Antibody edits against a grass TIGR01589 family protein

The target is a plant-specific domain TIGR01589 family protein from the grasses (Poaceae). Its binding site is mostly helical, mixing exposed hydrophobic side chains with charged ones. The binder is an antibody Fv, numbered sequentially along each chain. Nothing here is measured in a lab: structures and binding effects alike are computed.

Target sequence: MALGDNSNPASYIHTVQHLIERCMTFGMSMEECMEALAKRADVQPVVTSTVWKELEKENKEFFDQYKQWMSEKRSATSNS

Starting design: VH: QVQLVESGGGVVQPGRSLRLSCAASGFTFSSYWMHWIRQSPGKGLEWVAIIDGDVDLEYYADSVKGRFTISRDNSKNTLYLQMNSLRAEDTAVYYCAKDRSLGSLGVSGMDVWGQGTTVTVSS VL: DIQMTQSPSTLSTSVGDRVTITCRASQSIVNLLAWYQQKPGKAPKLLIYKASSLQSGVPSRFSGSGSGTEFTLTISSLQPDDFATYYCQQYFIGYTFGQGTKLEIK

Co-folded model of the target and the binder:
Amino acid sequence: MALGDNSNPASYIHTVQHLIERCMTFGMSMEECMEALAKRADVQPVVTSTVWKELEKENKEFFDQYKQWMSEKRSATSNS
Amino acid sequence: QVQLVESGGGVVQPGRSLRLSCAASGFTFSSYWMHWIRQSPGKGLEWVAIIDGDVDLEYYADSVKGRFTISRDNSKNTLYLQMNSLRAEDTAVYYCAKDRSLGSLGVSGMDVWGQGTTVTVSS
Amino acid sequence: DIQMTQSPSTLSTSVGDRVTITCRASQSIVNLLAWYQQKPGKAPKLLIYKASSLQSGVPSRFSGSGSGTEFTLTISSLQPDDFATYYCQQYFIGYTFGQGTKLEIK
């Protein structure tokens, strides 16, 4: 399934942002999100990583907590 | 006048299938992520699945992965849940719900719900 | 999964009372928490999102607070229409509902 023929760059970027936000709700790293959106939505990985990094700049507290959660999940997963 | 109406519930035996539908009106259906949520007397509210509006990216609760499929037809403003290999623990009222926002990070919530359709799985 | 535990399970109270319902997450969910109201035979209705933001059309006597792992829903002066079951729900990682708090007439 590919993203539509939207030639409006602002609308396209907002769509990619929303897809990233949902990937994060399901516990994905930036790299996992890049892979998933390339396969499922035909989004170039560099677009995904660029939008992710901009979200990170604008939402530092959230991303600090998200990274902490991911670090704890990795430790817990290795023990389960 | 945003409205969601579920249909397709019924009484079925374990191992059988059902397909639920959710008819949407009063908003731009294709713009919103849509959910299925279920509620049972013993287990309360349980999220089941979500699907986006653009590329049909879909996610499932572990309890239904591999058995349930969420889908949508934006031309018909309709959300679907295909439920296969049904079990007694799938007995519940099934709701469809609209996700609240396309806005900023962290703005989510199921802001409009249908009235539900009842699925009973019993022998 | 992030578990959500509500307290109390049932609260007996009177019209006009100030009511506080608590929701605890098993780990930090930042402020990504919603509150829902449900009456018998009806679908849940969104009250609060992002822990403290009031959904459009919800009376101002409802408010939410908290962050991290501890959250509260407050009804400043209970009305007859407010007797219902209340659910919290996290949306930080996955979607998990609390078990509900039933608000009953004393």
């Amino acid at each position: 399934m590919a993203l539509g023929d939207n030639s409006n760059p602002a609308s396209y970027i907002h769509t990619v942002q929303h897809l990233i936000e949902r990937c994060m709700t399901f516990g994905m790293s930036m790299e996992e999100c890049m892979e998933a959106l390339a396969k499922r939505a035909d989004v170039q990985p560099v677009v995904t990583s660029t939008v992710w990094k901009e979200l990170e700049k604008e939402n530092k507290e959230f991303f600090d907590q998200y990274k902490q959660w991911m670090s704890e999940k990795r430790s817990a997963t290795s023990n389960s | 006048q945003v409205q969601l109406v579920e249909s397709g519930g019924g009484v079925v035996q374990p191992g059988r299938s059902l397909r639920l539908s959710c008819a949407a009106s009063g908003f731009t259906f294709s713009s919103y992520w849509m959910h299925w949520i279920r509620q049972s007397p013993g287990k309360g509210l349980e999220w089941v699945a979500i699907i986006d509006g653009d590329v049909d990216l879909e996610y499932y609760a572990d309890s239904v992965k591999g058995r349930f499929t969420i889908s949508r037809d934006n031309s018909k403003n309709t959300l679907y849940l295909q439920m296969n290999s049904l079990r007694a623990e799938d007995t519940a009222v099934y709701y469809c719900a609209k996700d609240r926002s396309l806005g900023s990070l962290g703005v989510s919530g199921m802001d409009v719900w249908g009235q539900g359709t009842t699925v009973t799985v019993s022998s | 999964d992030i578990q959500m535990t509500q307290s109390p399970s049932t609260l007996s109270t009177s019209v006009g009372d100030r009511v506080t319902i608590t929701c605890r997450a098993s780990q930090s969910i930042v402020n990504l928490l919603a509150w829902y109201q449900q009456k018998p035979g009806k679908a849940p209705k969104l009250l609060i999102y992002k822990a403290s933001s009031l959904q459009s059309g919800v009376p101002s006597r409802f408010s939410g607070s908290g962050s991290g792992t501890e959250f509260t829903l407050t009804i400043s002066s209970l009305q007859p229409d407010d007797f219902a079951t209340y659910y919290c729900q996290q949306y930080f990682i996955g979607y998990t509902f609390g078990q509900g708090t039933k608000l009953e007439i004393k």

Target residues appear below without a chain label. The starting design is the initial running best.

1. Heavy-chain D54N changes a CDR-H2 aspartate that packs against T15. Predicted affinity rises, and this mutant becomes the running best. The asparagine has no steady target contact, while heavy-chain L105 gains a backbone hydrogen bond to E21. Shedding a charge that had no salt-bridge partner on the target may be what helps.

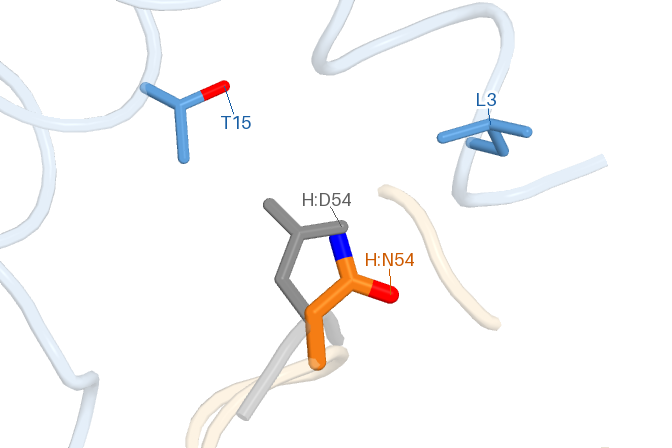
Heavy-chain D54N with target L3 and T15; close-ups show the old side chain gray, the new one orange and target residues blue. The close-ups each come from a single predicted structure, whose polar contacts are dashed; a bond that most other predictions lack is treated as absent in the text.

2. Heavy-chain Y59V replaces a CDR-H2 tyrosine resting on F26. Against the running best, predicted affinity falls. Valine still reaches F26, but a short branched side chain probably covers it less well than a ring does.

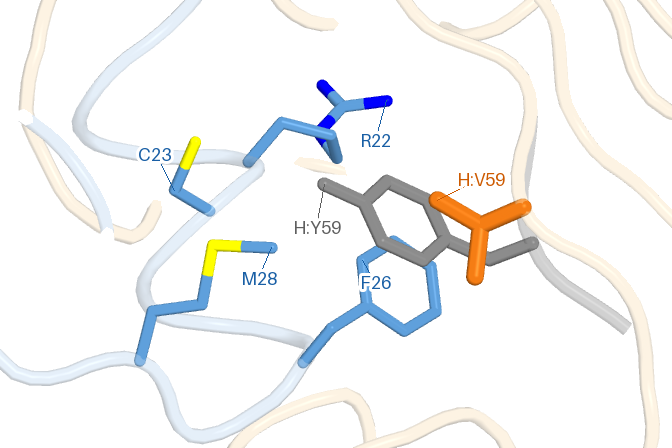
Heavy-chain Y59V with target R22, C23, F26 and M28.

3. Heavy-chain Y59A trims that same F26-packing tyrosine to a methyl group. The mutant has lower predicted affinity. Alanine touches F26, but heavy-chain W33 loses L19, heavy-chain W47 loses F26, and heavy-chain E58 loses its salt bridge to R40. The tyrosine may help seat its neighbours.

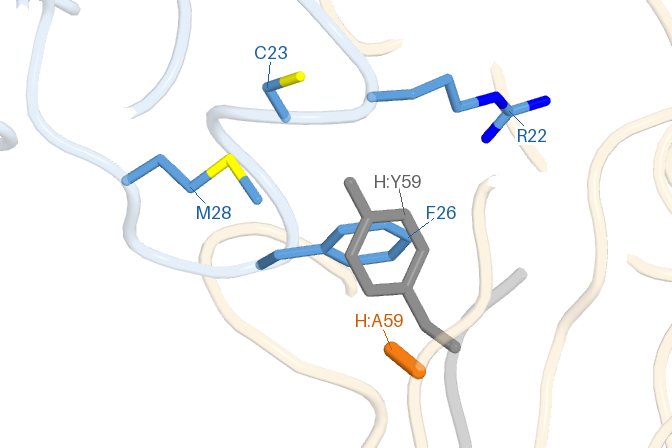
Heavy-chain Y59A with target R22, C23, F26 and M28.

4. Heavy-chain V55Q puts a longer, polar side chain where valine packs on L19 and A41. Predicted affinity holds steady, so the valine stays. Glutamine only grazes R40, which suggests the old packing contributes little.

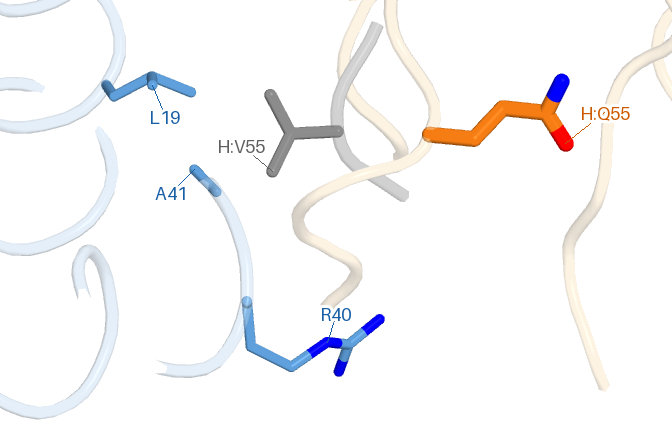
Heavy-chain V55Q with target L19, R40 and A41.

5. This mutant combines heavy-chain V55T, heavy-chain D99E and light-chain S28G. Beforehand, the valine packs on L19 and A41, the CDR-H3 aspartate forms a salt bridge with R22, and the CDR-L1 serine brushes Q65. Predicted affinity rises, and all three edits join the running best. Threonine packs on L3, glutamate keeps the salt bridge, glycine still brushes Q65, and heavy-chain Y59 adds packing on R22. The longer acid may meet R22 more comfortably, but this mutant cannot apportion the credit.

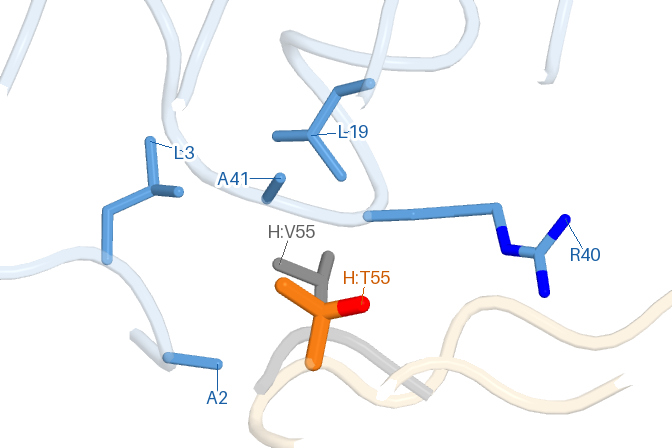
Heavy-chain V55T with target A2, L3, L19, R40 and A41.

6. Heavy-chain Y59F removes the hydroxyl from the ring that now packs on R22 and F26. There is no real change in predicted affinity, and tyrosine is retained. Phenylalanine keeps both partners and adds C23 and M28, while heavy-chain T55 picks up A41 and heavy-chain L102 packs on H18. The ring appears to matter more than the hydroxyl.

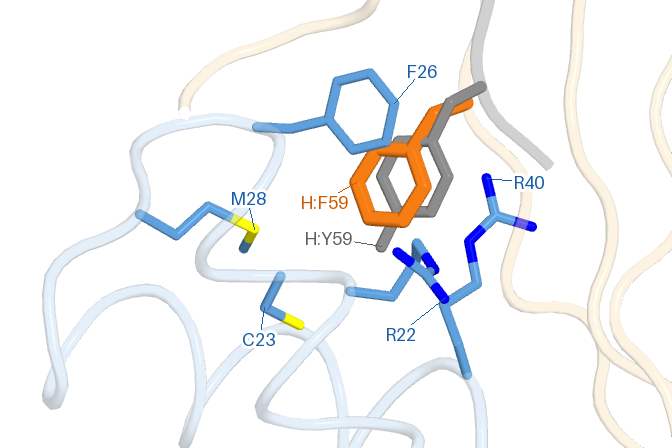
Heavy-chain Y59F with target R22, C23, F26, M28 and R40.

7. Heavy-chain S104T adds a methyl to a CDR-H3 serine in slight contact with Q17 and E21. Predicted affinity stays level, and the edit is not kept. Threonine skims those residues plus L55 and N59, probably too lightly to matter.

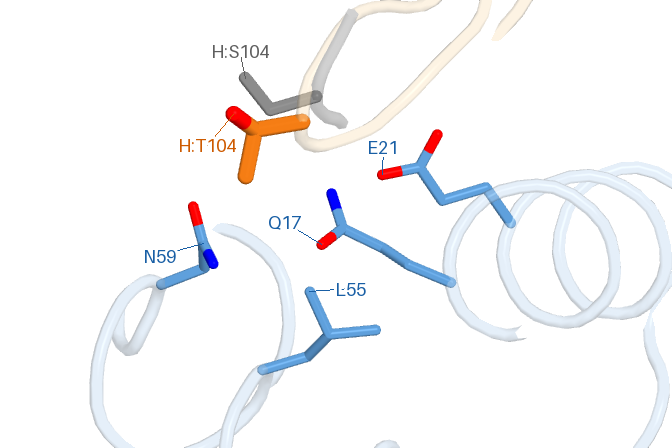
Heavy-chain S104T with target Q17, E21, L55 and N59.

8. Heavy-chain G103D, heavy-chain L105E and light-chain G94Q come together. The heavy-chain glycine makes a backbone hydrogen bond to H18; the leucine makes one to E21 and packs on E21, N59 and F62; the light-chain glycine bonds backbone to backbone with T25. The net result is about the same predicted affinity, and none is carried forward. Both replacements for glycine preserve their bonds, and the glutamine adds packing on F26. The glutamate has no steady contact, possibly repelled by E21. Gains may offset that loss, since heavy-chain T55 also reaches A41 and heavy-chain Y59 reaches M28.

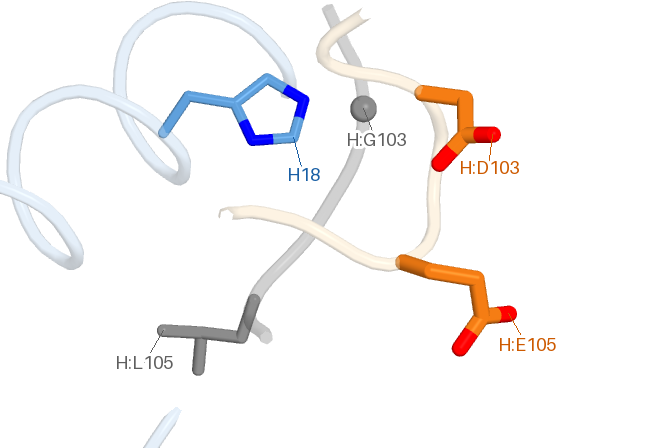
Heavy-chain L105E and G103D with target H18, the old binder laid onto the new pose.

9. Heavy-chain D52G, Y59G and L102N replace, respectively, an aspartate grazing L19, the tyrosine on R22 and F26, and a leucine whose backbone bonds to H18. Predicted affinity falls sharply. Position 52 loses steady contact, and positions 59 and 102 keep only a faint touch on F26 and H18. Heavy-chain W47 and light-chain Y95 both lose F26, and light-chain F92 loses W69. Removing the ring is a plausible contributor, though the other edits may share the blame.

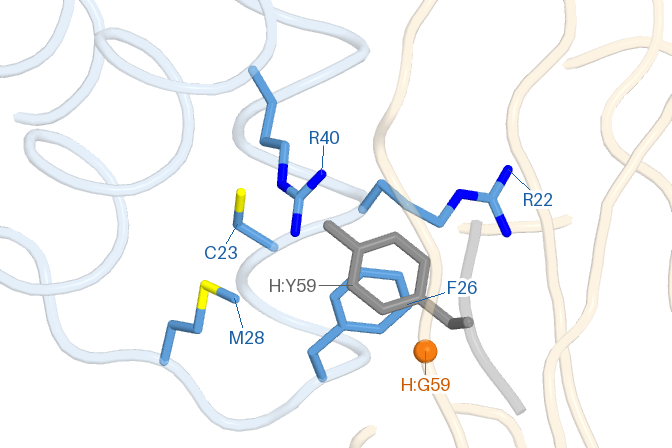
Heavy-chain Y59G with target R22, C23, F26, M28 and R40.

10. Heavy-chain T55M lengthens the residue that packs on L3. The mutant matches the running best in predicted affinity and does not replace it. Methionine finds no steady partner, while heavy-chain D56 gains packing on A41. The L3 contact looks dispensable.

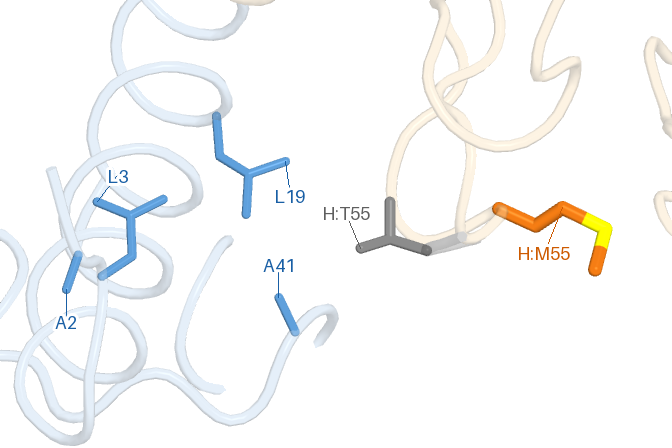
Heavy-chain T55M with target A2, L3, L19 and A41.

11. Heavy-chain L57F enlarges a CDR-H2 leucine lying against L19 and R40. Predicted affinity is essentially unchanged, so leucine remains. The ring keeps those contacts and extends to C23, A36 and L37, and heavy-chain L102 packs on H18. There seems to be room here, but the contacts do not explain why filling it earns nothing.

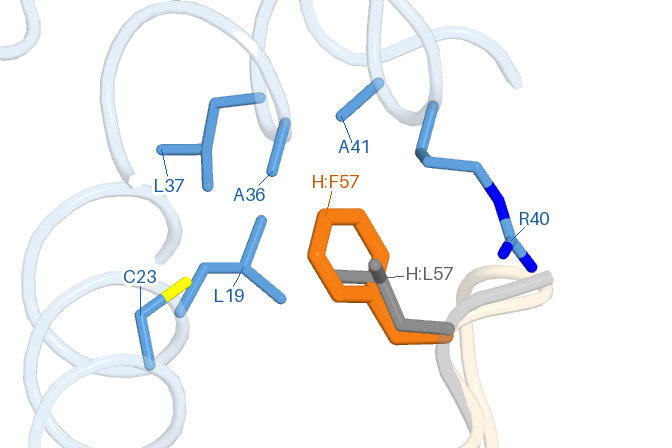
Heavy-chain L57F with target L19, C23, A36, L37, R40 and A41.

12. Heavy-chain Y59M swaps the ring on R22 and F26 for a flexible hydrophobic chain. This time predicted affinity falls. Methionine keeps only F26. Although heavy-chain T55 gains A41, heavy-chain L57 loses L19 and heavy-chain L105 loses its bond to E21. Taken with valine, alanine and phenylalanine, this suggests the position needs a flat aromatic face, beyond mere hydrophobicity.

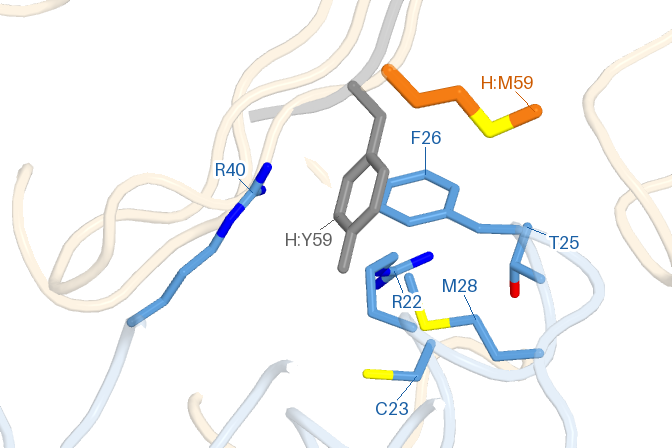
Heavy-chain Y59M with target R22, C23, T25, F26, M28 and R40.

13. Heavy-chain T55V returns the threonine on L3 to the original valine. Predicted affinity hardly moves, and threonine stays. Valine packs on A41 instead. Because this reversal is neutral, the gain in mutant 5 probably comes from heavy-chain D99E, light-chain S28G or both.

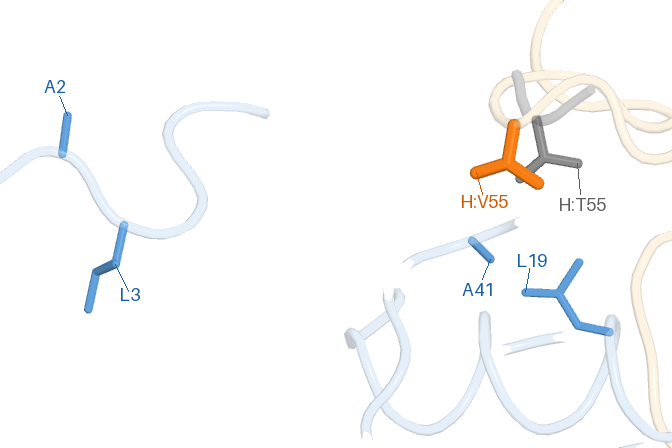
Heavy-chain T55V with target A2, L3, L19 and A41.

14. Heavy-chain N54P puts proline in place of an asparagine that now just brushes A2. Predicted affinity is comparable, leaving the running best as it is. Proline makes no steady contact. That fits the idea that losing the aspartate matters more than any bond asparagine could form.

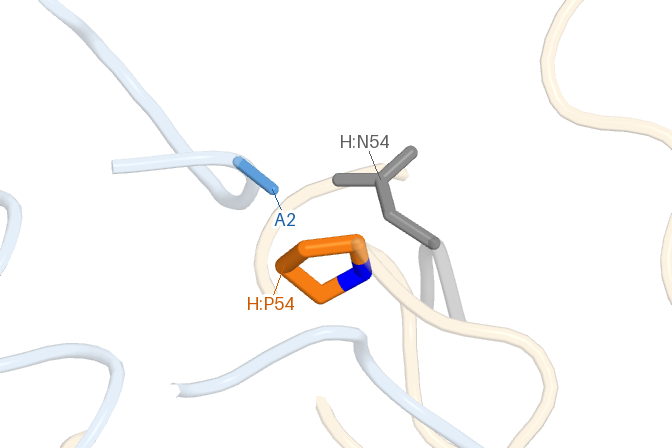
Heavy-chain N54P with target A2.

15. This mutant carries heavy-chain I50Y, heavy-chain L105I and light-chain G28F. The old isoleucine packs on R22 and F26, the leucine bonds to E21 and packs on E21, N59 and F62, and the glycine grazes Q65. Predicted affinity falls by a large margin. Yet each replacement keeps the old contacts, and the new isoleucine adds F63. Elsewhere in the heavy chain, W33 gains H18, T55 gains A41 and D56 packs on R40, while L57 loses L19 and Y59 loses R22. The bulkier tyrosine may crowd its neighbours, but the contacts do not settle the cause.

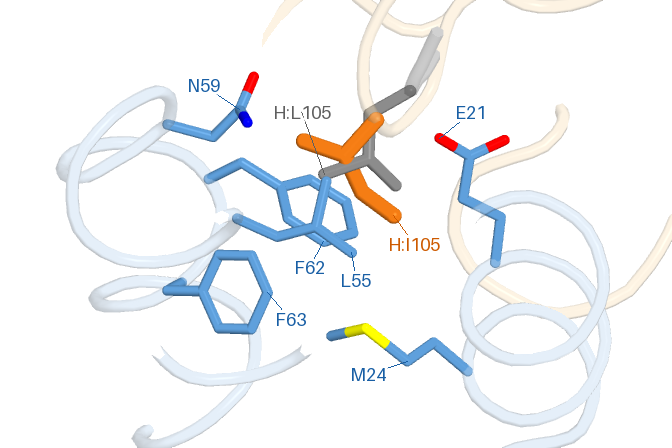
Heavy-chain L105I with target E21, M24, L55, N59, F62 and F63.

The overall best is mutant 5, carrying heavy-chain D54N, V55T and D99E with light-chain S28G. Its predicted affinity is far above that of the starting design, and the modelled interface is moderately confident.

Final design: VH: QVQLVESGGGVVQPGRSLRLSCAASGFTFSSYWMHWIRQSPGKGLEWVAIIDGNTDLEYYADSVKGRFTISRDNSKNTLYLQMNSLRAEDTAVYYCAKERSLGSLGVSGMDVWGQGTTVTVSS VL: DIQMTQSPSTLSTSVGDRVTITCRASQGIVNLLAWYQQKPGKAPKLLIYKASSLQSGVPSRFSGSGSGTEFTLTISSLQPDDFATYYCQQYFIGYTFGQGTKLEIK

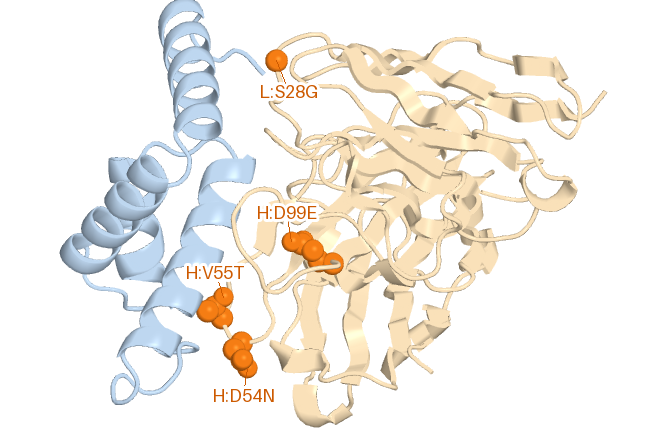
The whole final complex, with the target pale blue, the binder pale orange and side chains that differ from the start as orange spheres.

The predictions favor a binder that encloses R22 and F26. The clearest requirement is an aromatic ring at heavy-chain 59, either tyrosine or phenylalanine. Heavy-chain W33, W47 and I50 and light-chain Y95 complete that patch, and an acid at heavy-chain 99 pairs with R22. Backbone hydrogen bonds hold H18, E21, T25 and R40. Light-chain L32, F92 and I93 give hydrophobic cover to F62, Y66 and W69, though those positions go untested.

The predictions also favor an uncharged residue at heavy-chain 54, while heavy-chain 55 tolerates varied side chains, and modest enlargement at heavy-chain 57 or 104 brings no gain. Avoid small or non-aromatic residues at heavy-chain 59, be cautious about extra bulk at heavy-chain 50, which is tested only in combination, and do not assume that more contacts mean higher predicted affinity.